User: The target is a universal stress protein from a Candidatus Jordarchaeia archaeon: MYRKIMVATDGSEHSVKAVDHAIKLCKSTGAELLAVSVVNMDAFSCMEESDRDVYCKVQNALEKRANDILNDVEKKANKENVLVKKIIQMGDPAEVVVELAKREGADLIVIGTRGLLGVKRVVLGSHAEKIVRWSSVPVLVVR

The starting antibody Fv, numbered sequentially along each chain: VH: DVQLQESGPSLVKPSQTLSLTCSVTGDSISNGLWSWIRKFPGNRLEYMGYVYSYGTTDYNPSLKSRISITRDTSKNQYYLDLNSVTTEDTATYYCANGYLQYWGQGTLVTVSA VL: DIVLTQSPATLSVTPGNSVSLSCRASQSISNNLHWYQQKSHESPRLLIKYADDLESGIPSRFRGRGRGTRFRLSINSVETEDFGMYFCQQSLEYPRTFGGGTKLEIK

Folding the sequences together gives this model.
């Protein structure tokens, strides 16, 4: 029986479907929903210290977006009276999701097939593939 | 369509346990999040805690040694127990769903000797 | 705990005029701020969720704004039914916390 179901979301169409499914599972099982949005700053890891103002503005924007994504999840969960813990964490999406699932004691990870940058004709995105390979708990992939 | 109603005593003596019942209609409490809130004289609101599926709880740290929230899914009710009350616990007590959209009508509990 | 500070404590207004109420958070809560109305002898009523999202069934004269630590509730052309207490509430973390309230009363 599931007690803690994690869903990873980046706000993409595929991750929204994963969120909807995860909420239905939490409602039927009584599980708590762990909603995770990962902020990835890798594209900015080589910025010089003189660009601190730009780096901070980008980080703030990404964190604001992650917060808005998780609030949308919470709004959907509210309609079903499902307990939600919202987690924003920086890092590599696949590594963060797998690590958080262990740390938070998740029984199931729910993910979409692709994220925002999904390539056409790819059935399973690179982060979803890594999560499936690296997870020590069941992974539900929602198309 | 969800309705909540508080019931219990309106007067409790200091050092006793305050016990209230919330009766829920229009939804099952089995797989849901259910809360208690109180409003003190002077209009200060305090979130007390919740109970969730499988009886899991989270309590306001200000109350953690004195509060217990439990449930009986067969009666579709959940309960508040607040131990060792003082006159400072005089308040109107509300039950509500976990995201505070649906509230009971509230019940005034006075703590006095 | 996240402290919410509401001001003013009391607003006196003649019906037909507009008012604005403030809520400040002790730390950034993004848009995790909600507004409630409570009339005498009634339970709190959700007006606005997530700073600016009007709850279904609430008149459009109510408007919320803000993000971070500063939030406002506006009531355009106050009606006699609007008098009562107004509370802000944060949902960033548990325990949920409320502001001290603003009493809206007839001038």
């Amino acid at each position: 029986m599931y007690r803690k179901i994690m869903v990873a979301t980046d706000g993409s169409e595929h991750s929204v479907k994963a969120v909807d499914h995860a909420i239905k599972l939490c409602k039927s099982t009584g599980a708590e929903l762990l909603a995770v949005s990962v902020v990835n700053m890798d594209a900015f890891s080589c910025m010089e210290e003189s660009d601190r103002d730009v780096y901070c503005k980008v980080q703030n924007a990404l964190e604001k977006r992650a917060n808005d994504i998780l609030n949308d999840v919470e709004k959907k969960a509210n309609k079903e009276n499902v307990l939600v813990k919202k987690i924003i964490q920086m890092g590599d999406p696949a590594e963060v999701v797998v690590e958080l699932a262990k740390r938070e004691g998740a029984d199931l990870i729910v993910i979409g097939t692709r994220g925002l940058l999904g390539v056409k004709r790819v059935v399973l995105g690179s982060h979803a593939e890594k999560i499936v390979r690296w997870s020590s708990v069941p992974v539900l992939v929602v198309r | 369509d969800v309705q909540l109603q508080e019931s219990g005593p309106s007067l409790v003596k200091p050092s006793q346990t305050l016990s209230l019942t919330c009766s829920v209609t229009g939804d099952s409490i089995s797989n849901g999040l259910w809360s208690w809130i109180r409003k003190f004289p002077g209009n200060r609101l305090e979130y007390m805690g919740y109970v969730y599926s499988y009886g899991t709880t989270d309590y306001n740290p200000s109350l953690k040694s004195r509060i217990s929230i439990t449930r009986d899914t067969s009666k579709n009710q959940y309960y508040l127990d607040l131990n060792s009350v003082t006159t400072e616990d005089t308040a109107t007590y509300y039950c509500a769903n976990g995201y505070l959209q649906y509230w009971g009508q509230g019940t005034l509990v006075t703590v006095s000797a | 705990d996240i402290v919410l500070t509401q001001s003013p404590a009391t607003l006196s207004v003649t019906p037909g005029n507009s008012v604005s109420l403030s809520c400040r958070a002790s730390q950034s809560i993004s848009n995790n701020l909600h507004w409630y109305q409570q009339k005498s002898h009634e339970s709190p009523r959700l007006l606005i969720k997530y700073a600016d999202d009007l709850e279904s069934g609430i008149p459009s004269r109510f408007r919320g704004r803000g993000r971070g630590t500063r939030f406002r509730l506006s009531i355009n052309s106050v009606e006699t039914e609007d008098f009562g207490m107004y509370f802000c509430q944060q949902s960033l973390e548990y325990p949920r916390t409320f502001g001290g309230g603003t009493k809206l009363e007839i001038k």

Every structure, gain and loss discussed here is a computational estimate, not a measurement.

What does heavy N31S/L33G with light N32R do?

Advisor: Heavy N31 hydrogen-bonds to the backbone of target K27 and S28, heavy L33 rests on target N81 and L83, and light N32 bonds to target N71 and K86. The mutant ranks far worse, with no reliable binding pose. Glycine may give up useful packing, and arginine may repel target K86.

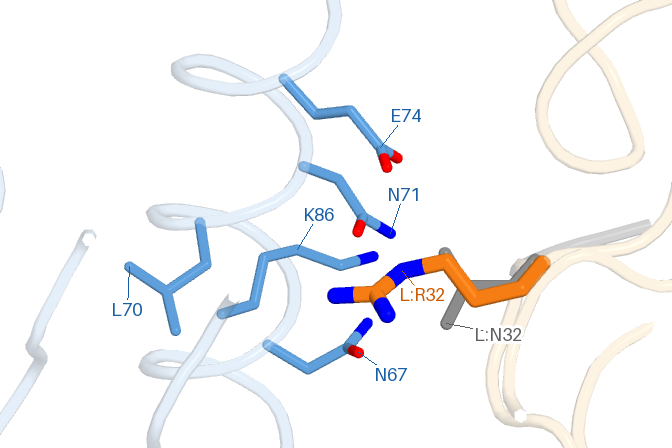
Light N32R, overlaid on the parent's pose near target N71 and K86, with the old side chain gray, the new one orange and target residues blue. Throughout, dashed lines are the polar contacts of just the one model drawn; the text counts only contacts that most of the models share.

User: And heavy Y99K with light S30T/Y50Q?

Advisor: Heavy Y99, in CDR-H3, lies against target E74 and N78 and bonds to the backbone of V82 and V84. Light S30 bonds to target N67, while light Y50 touches target N71, E74 and K75. The predicted loss is large and the placement uncertain, perhaps because flexible chains cannot replace the tyrosine rings.

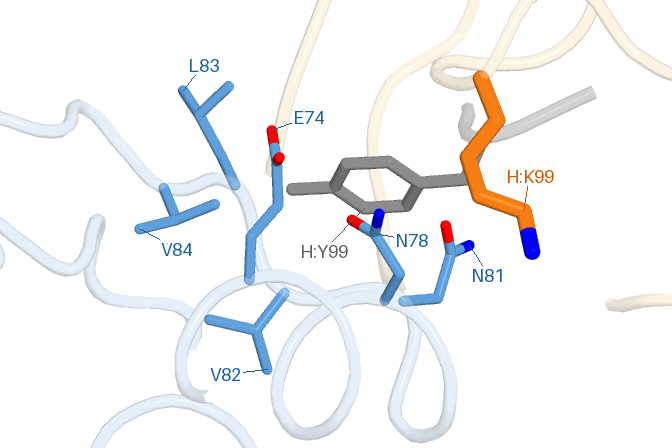
Heavy Y99K with target E74, N78, V82 and V84.

User: What about heavy Y50H/G98D with light Y50R?

Advisor: Heavy Y50 leans on target L83, heavy G98 bonds through its backbone to target N81, and light Y50 sits on the target helix carrying K75. This mutant is predicted to bind much more weakly and has no dependable pose. Aspartate may crowd N81, and arginine may repel K75.

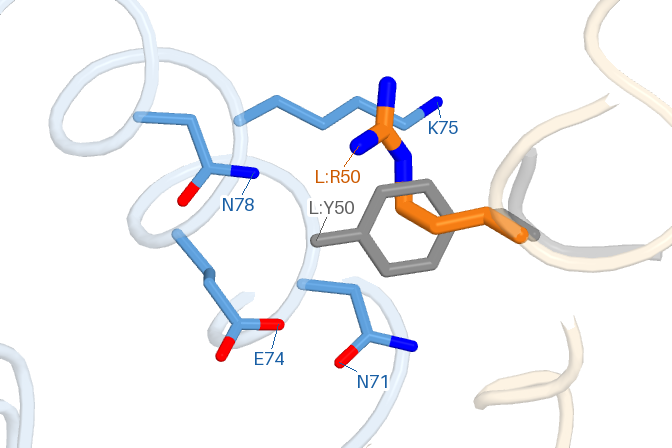
Light Y50R on the parent's pose, beside target E74 and K75.

User: Heavy L33R/Y52K with light Y50D?

Advisor: Heavy Y52, in CDR-H2, covers target G30 to E32, V82 and L83, the last shared with heavy L33. Light Y50 bonds to target E74. The mutant ranks much worse, and its position is unresolved. Positive charges plausibly suit the nonpolar L83 poorly.

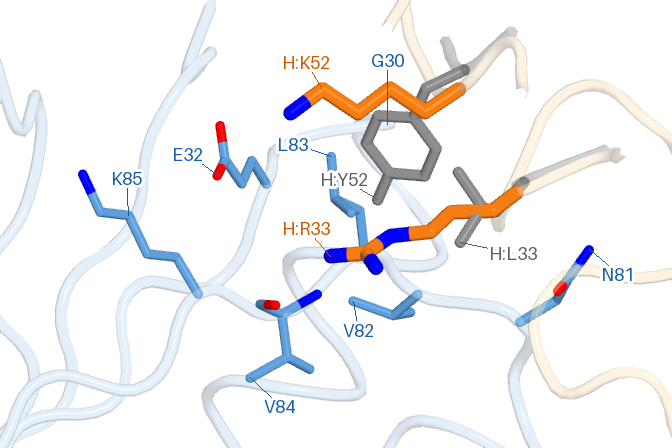
Heavy L33R/Y52K on the parent's pose, around target E32, N81 and L83.

User: How does heavy G32D/G98S with light Y50G fare?

Advisor: Heavy G32 grazes target N81, heavy G98 bonds to it, and light Y50 covers target N71 and K75. A large loss is predicted, without a trustworthy pose. N81 may need the room the glycines leave, though losing the ring could matter as much.

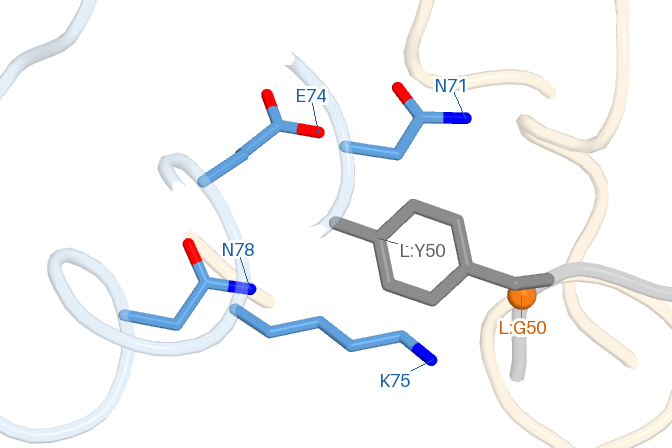
Light Y50G on the parent's pose, facing target N71 and K75.

User: Take heavy Y52H/Y99I with light N31D.

Advisor: Both tyrosines bond to target backbone, heavy Y52 at A31 and L83, heavy Y99 at V82 and V84. Light N31 bonds to target N71. The mutant ranks far worse and cannot be placed reliably. One possible cause is that isoleucine has no hydroxyl to offer the backbone.

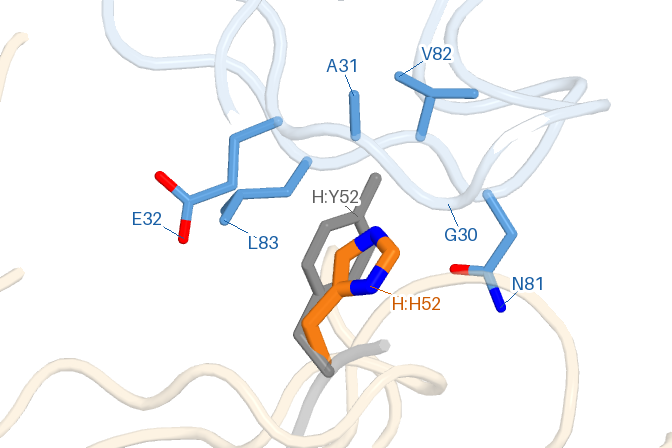
Heavy Y52H near target A31 and L83.

User: And heavy Y52F/S53G/Y99N?

Advisor: Heavy S53 bonds to the backbone of target G30, while heavy Y52 and Y99 both touch target V82. Predicted binding is much weaker, with no clear pose. Every replacement removes a hydroxyl, so the backbone bonds may suffer together.

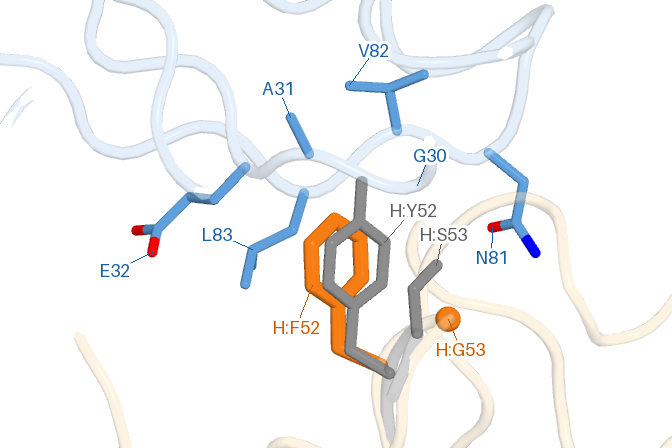
Heavy Y52F/S53G on the parent's pose, by target G30, A31 and L83.

User: What happens with heavy W34Y/Y50I/Y52W?

Advisor: Heavy W34 only brushes target N81, and heavy Y50 and Y52 pack against target L83. The result is a large predicted loss and an uncertain complex. Heavy W34 normally fills the antibody's core, so replacing it might unsettle CDR-H1.

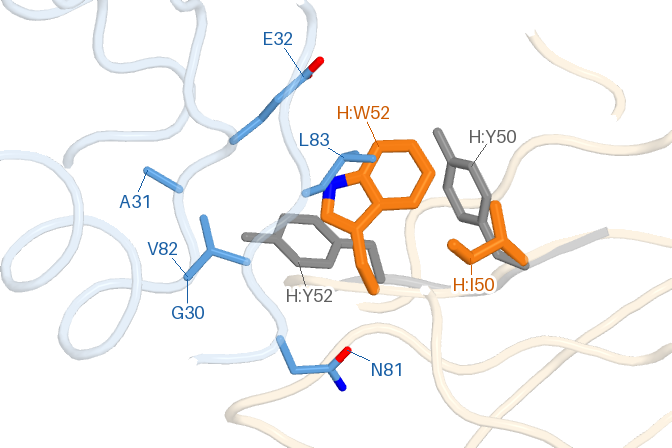
Heavy Y50I/Y52W on the parent's pose, near target V82 and L83.

User: Heavy G32L/W34A/Y52R?

Advisor: Heavy G32 and W34 skim target N81, and heavy Y52 spans target G30 to E32. This ranks far worse, with no settled pose. Alanine could leave a cavity beneath CDR-H1 while leucine crowds the loop.

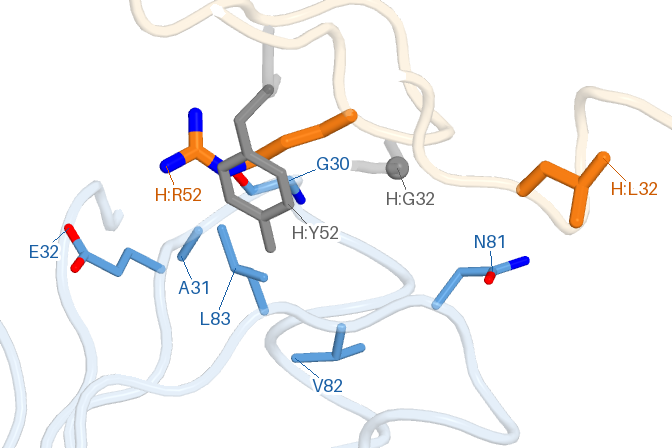
Heavy G32L/Y52R with target E32, N81 and L83.

User: What of heavy L33Y with light N31H/Y50G?

Advisor: Heavy L33 holds target N81 and L83, and both light residues touch target N71. The mutant is predicted to bind far more weakly. Heavy Y33 keeps a backbone bond to N81 and packs on L83, but light H31 hardly reaches N71 and light G50 makes no lasting contact. Heavy G98 also lets go of N81, and heavy N31 of target S28 and G30, suggesting a loosening across both chains.

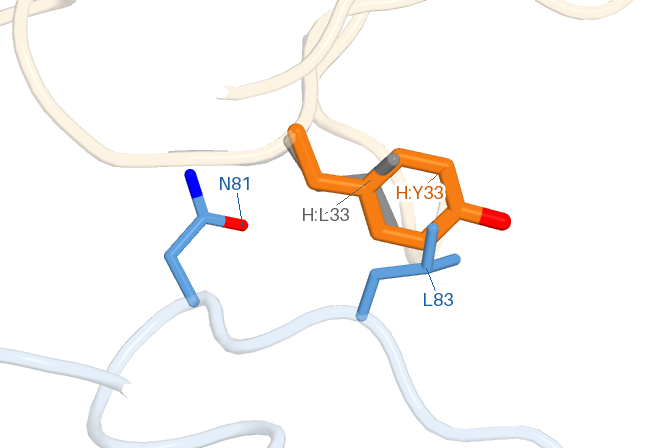
Heavy L33Y against target N81 and L83.

User: And heavy N31Y/Y52W with light N31L?

Advisor: Heavy N31 and Y52 both touch target G30, and light N31 bonds to target N71. The predicted loss is large, and no convincing pose emerges. Bulkier rings may not fit around G30, and leucine's side chain cannot hydrogen-bond.

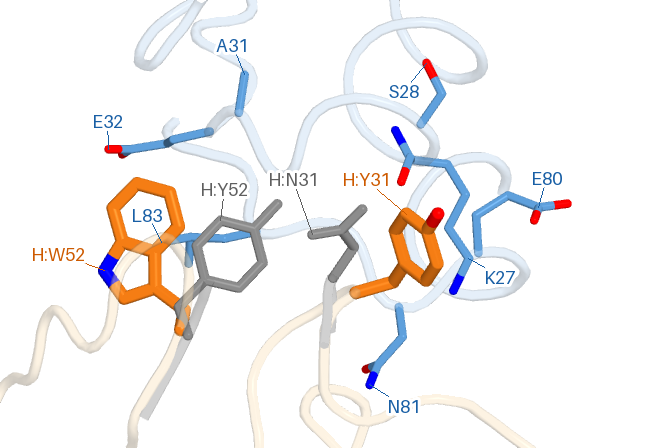
Heavy N31Y/Y52W on the parent's pose, near target K27, S28 and L83.

User: How about heavy L33F with light S30D/N31E?

Advisor: Heavy L33 packs on target N81 and L83, while light S30 and N31, in CDR-L1, bond to target N67 and N71. This mutant ranks better and becomes the parent. Heavy F33 keeps a backbone bond to N81 and extends its packing to target V82, which heavy Y52 releases. Light D30 rests on N67, but both new acids lie near target D68, a like charge. The ring's wider coverage may explain the gain, though it is not tested alone.

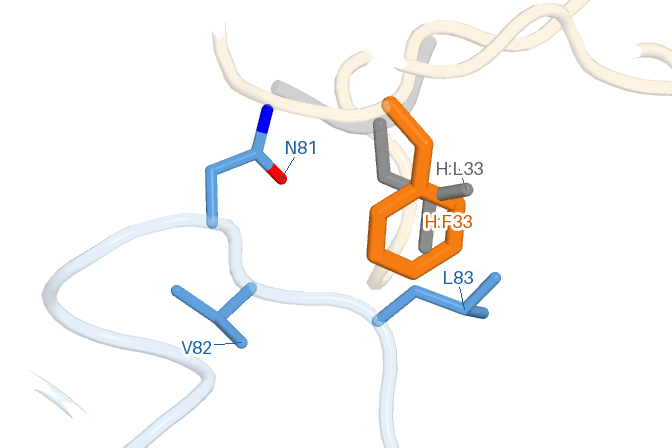
Heavy L33F against target N81, V82 and L83.

User: From that parent, heavy N31R/Y54F with light E31D?

Advisor: Heavy N31 touches target K27, S28 and G30, heavy Y54 packs on target R3 and G30 and bonds to the T29 backbone, and light E31 is near target D68. The mutant ranks much worse. Heavy R31 retains bonds to the K27 and S28 backbone but leaves G30, and heavy F54 packs without bonding. Light D31 gains bonds to target N67 and N71, while light Y50 stops packing on target E74. These contacts explain little, though arginine near K27 and R3 may be unfavorable.

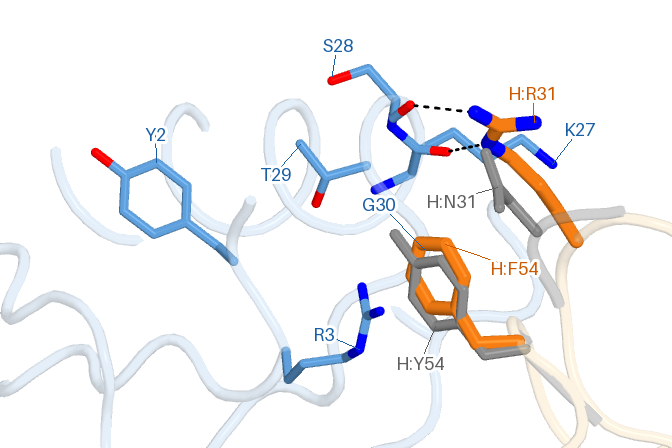
Heavy N31R/Y54F among target R3, K27, S28 and G30.

User: Heavy F33W/N97S with light N32L?

Advisor: Heavy F33 covers target N81 to L83, heavy N97 lightly touches target N78 and N81, and light N32 bonds to target K86. Binding is predicted to be much weaker. Heavy W33 still bonds to N81 but packs only on L83, heavy S97 loses touch, and light L32 rests on target N71. New bonds form from light E31 to N71 and light Y50 to N78, yet heavy Y99 loses its bond to target V84. Tryptophan may be too large to seat well.

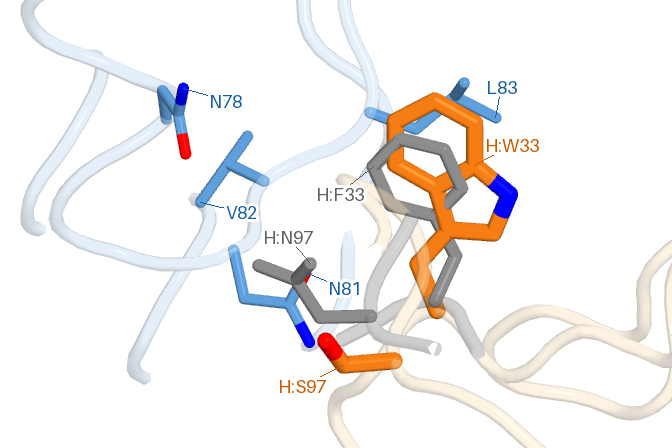
Heavy F33W/N97S near target N78, N81 and L83.

User: What does heavy Y52T/Y54F/Q101N do?

Advisor: Heavy Y52 bonds to the backbone of target A31 and L83, heavy Y54 to that of T29, and heavy Q101 just reaches target N78. The mutant is predicted to bind more tightly and is the new parent. Heavy T52 only grazes L83, heavy F54 stays on target R3 and G30, and heavy N101 bonds to N78. Heavy N31 shifts onto target K27, and light D30 gains a bond to target N71. The new bonds may outweigh the lost ones, and heavy Y52 is evidently dispensable in this combination.

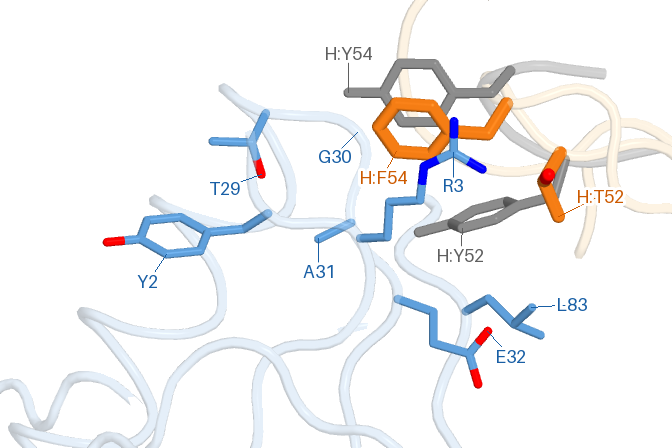
Heavy Y52T/Y54F with target R3, G30 and L83.

User: And heavy F33L/N101Q with light D30S?

Advisor: Heavy F33 covers target N81 to L83, heavy N101 bonds to target N78, and light D30 to target N67 and N71. Restoring the starting residues brings a large predicted loss and no reliable pose, so the parent stays. Perhaps these contacts matter more once heavy Y52 is gone.

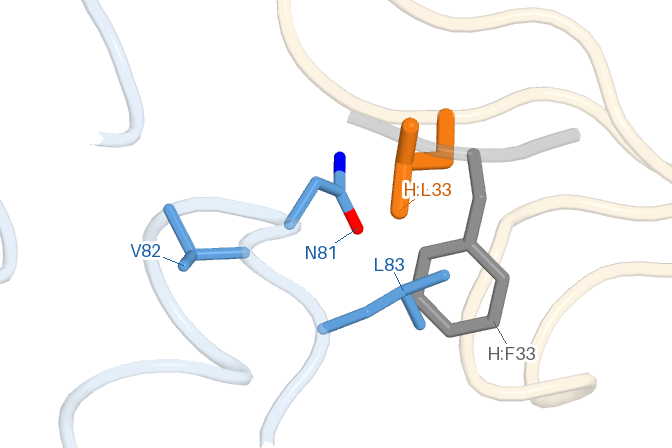
Heavy F33L by target N81, V82 and L83.

User: Which design is best overall, and what does this target want?

Advisor: The best carries heavy L33F/Y52T/Y54F/Q101N and light S30D/N31E. It ranks far better than the start, with a confidently predicted interface: VH: DVQLQESGPSLVKPSQTLSLTCSVTGDSISNGFWSWIRKFPGNRLEYMGYVTSFGTTDYNPSLKSRISITRDTSKNQYYLDLNSVTTEDTATYYCANGYLNYWGQGTLVTVSA VL: DIVLTQSPATLSVTPGNSVSLSCRASQSIDENLHWYQQKSHESPRLLIKYADDLESGIPSRFRGRGRGTRFRLSINSVETEDFGMYFCQQSLEYPRTFGGGTKLEIK

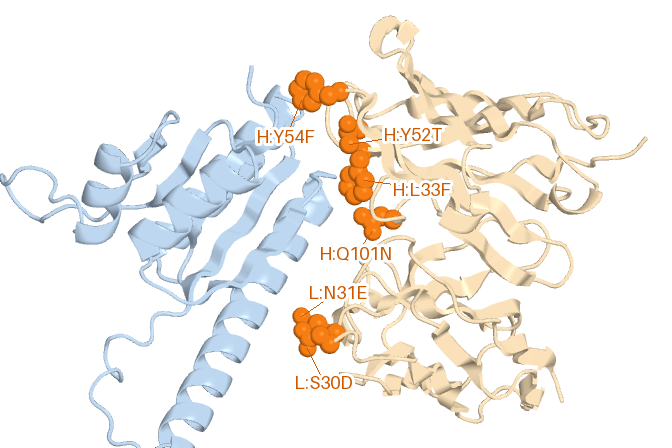
The final complex, with the target pale blue, the binder pale orange and side chains that differ from the start as orange spheres.

The predictions favor aromatic packing on the target's N81 to L83 loop, from heavy F33, Y50 and Y99, with Y99 also bonding to the V82 and V84 backbone. Heavy F33 and G98 hold target N81 through their own backbone. Heavy F54 covers target R3 and G30, and light Y50 lies on target K75.

Around these rings, they favor short polar side chains: heavy N31 at target K27, heavy S53 at G30, heavy N101 at N78 and light D30 at N67 and N71. Charges pair up in the final model, heavy D27 with target K27, light E31 with target K75 and light R67 with target D68.

Every mutant replacing light Y50 or heavy G32, W34, Y50, G98 or Y99 ranks far worse, as does every one adding lysine or arginine, or putting tyrosine or tryptophan at heavy 33. Because replacements always come in groups, these are patterns to avoid rather than verdicts on single residues.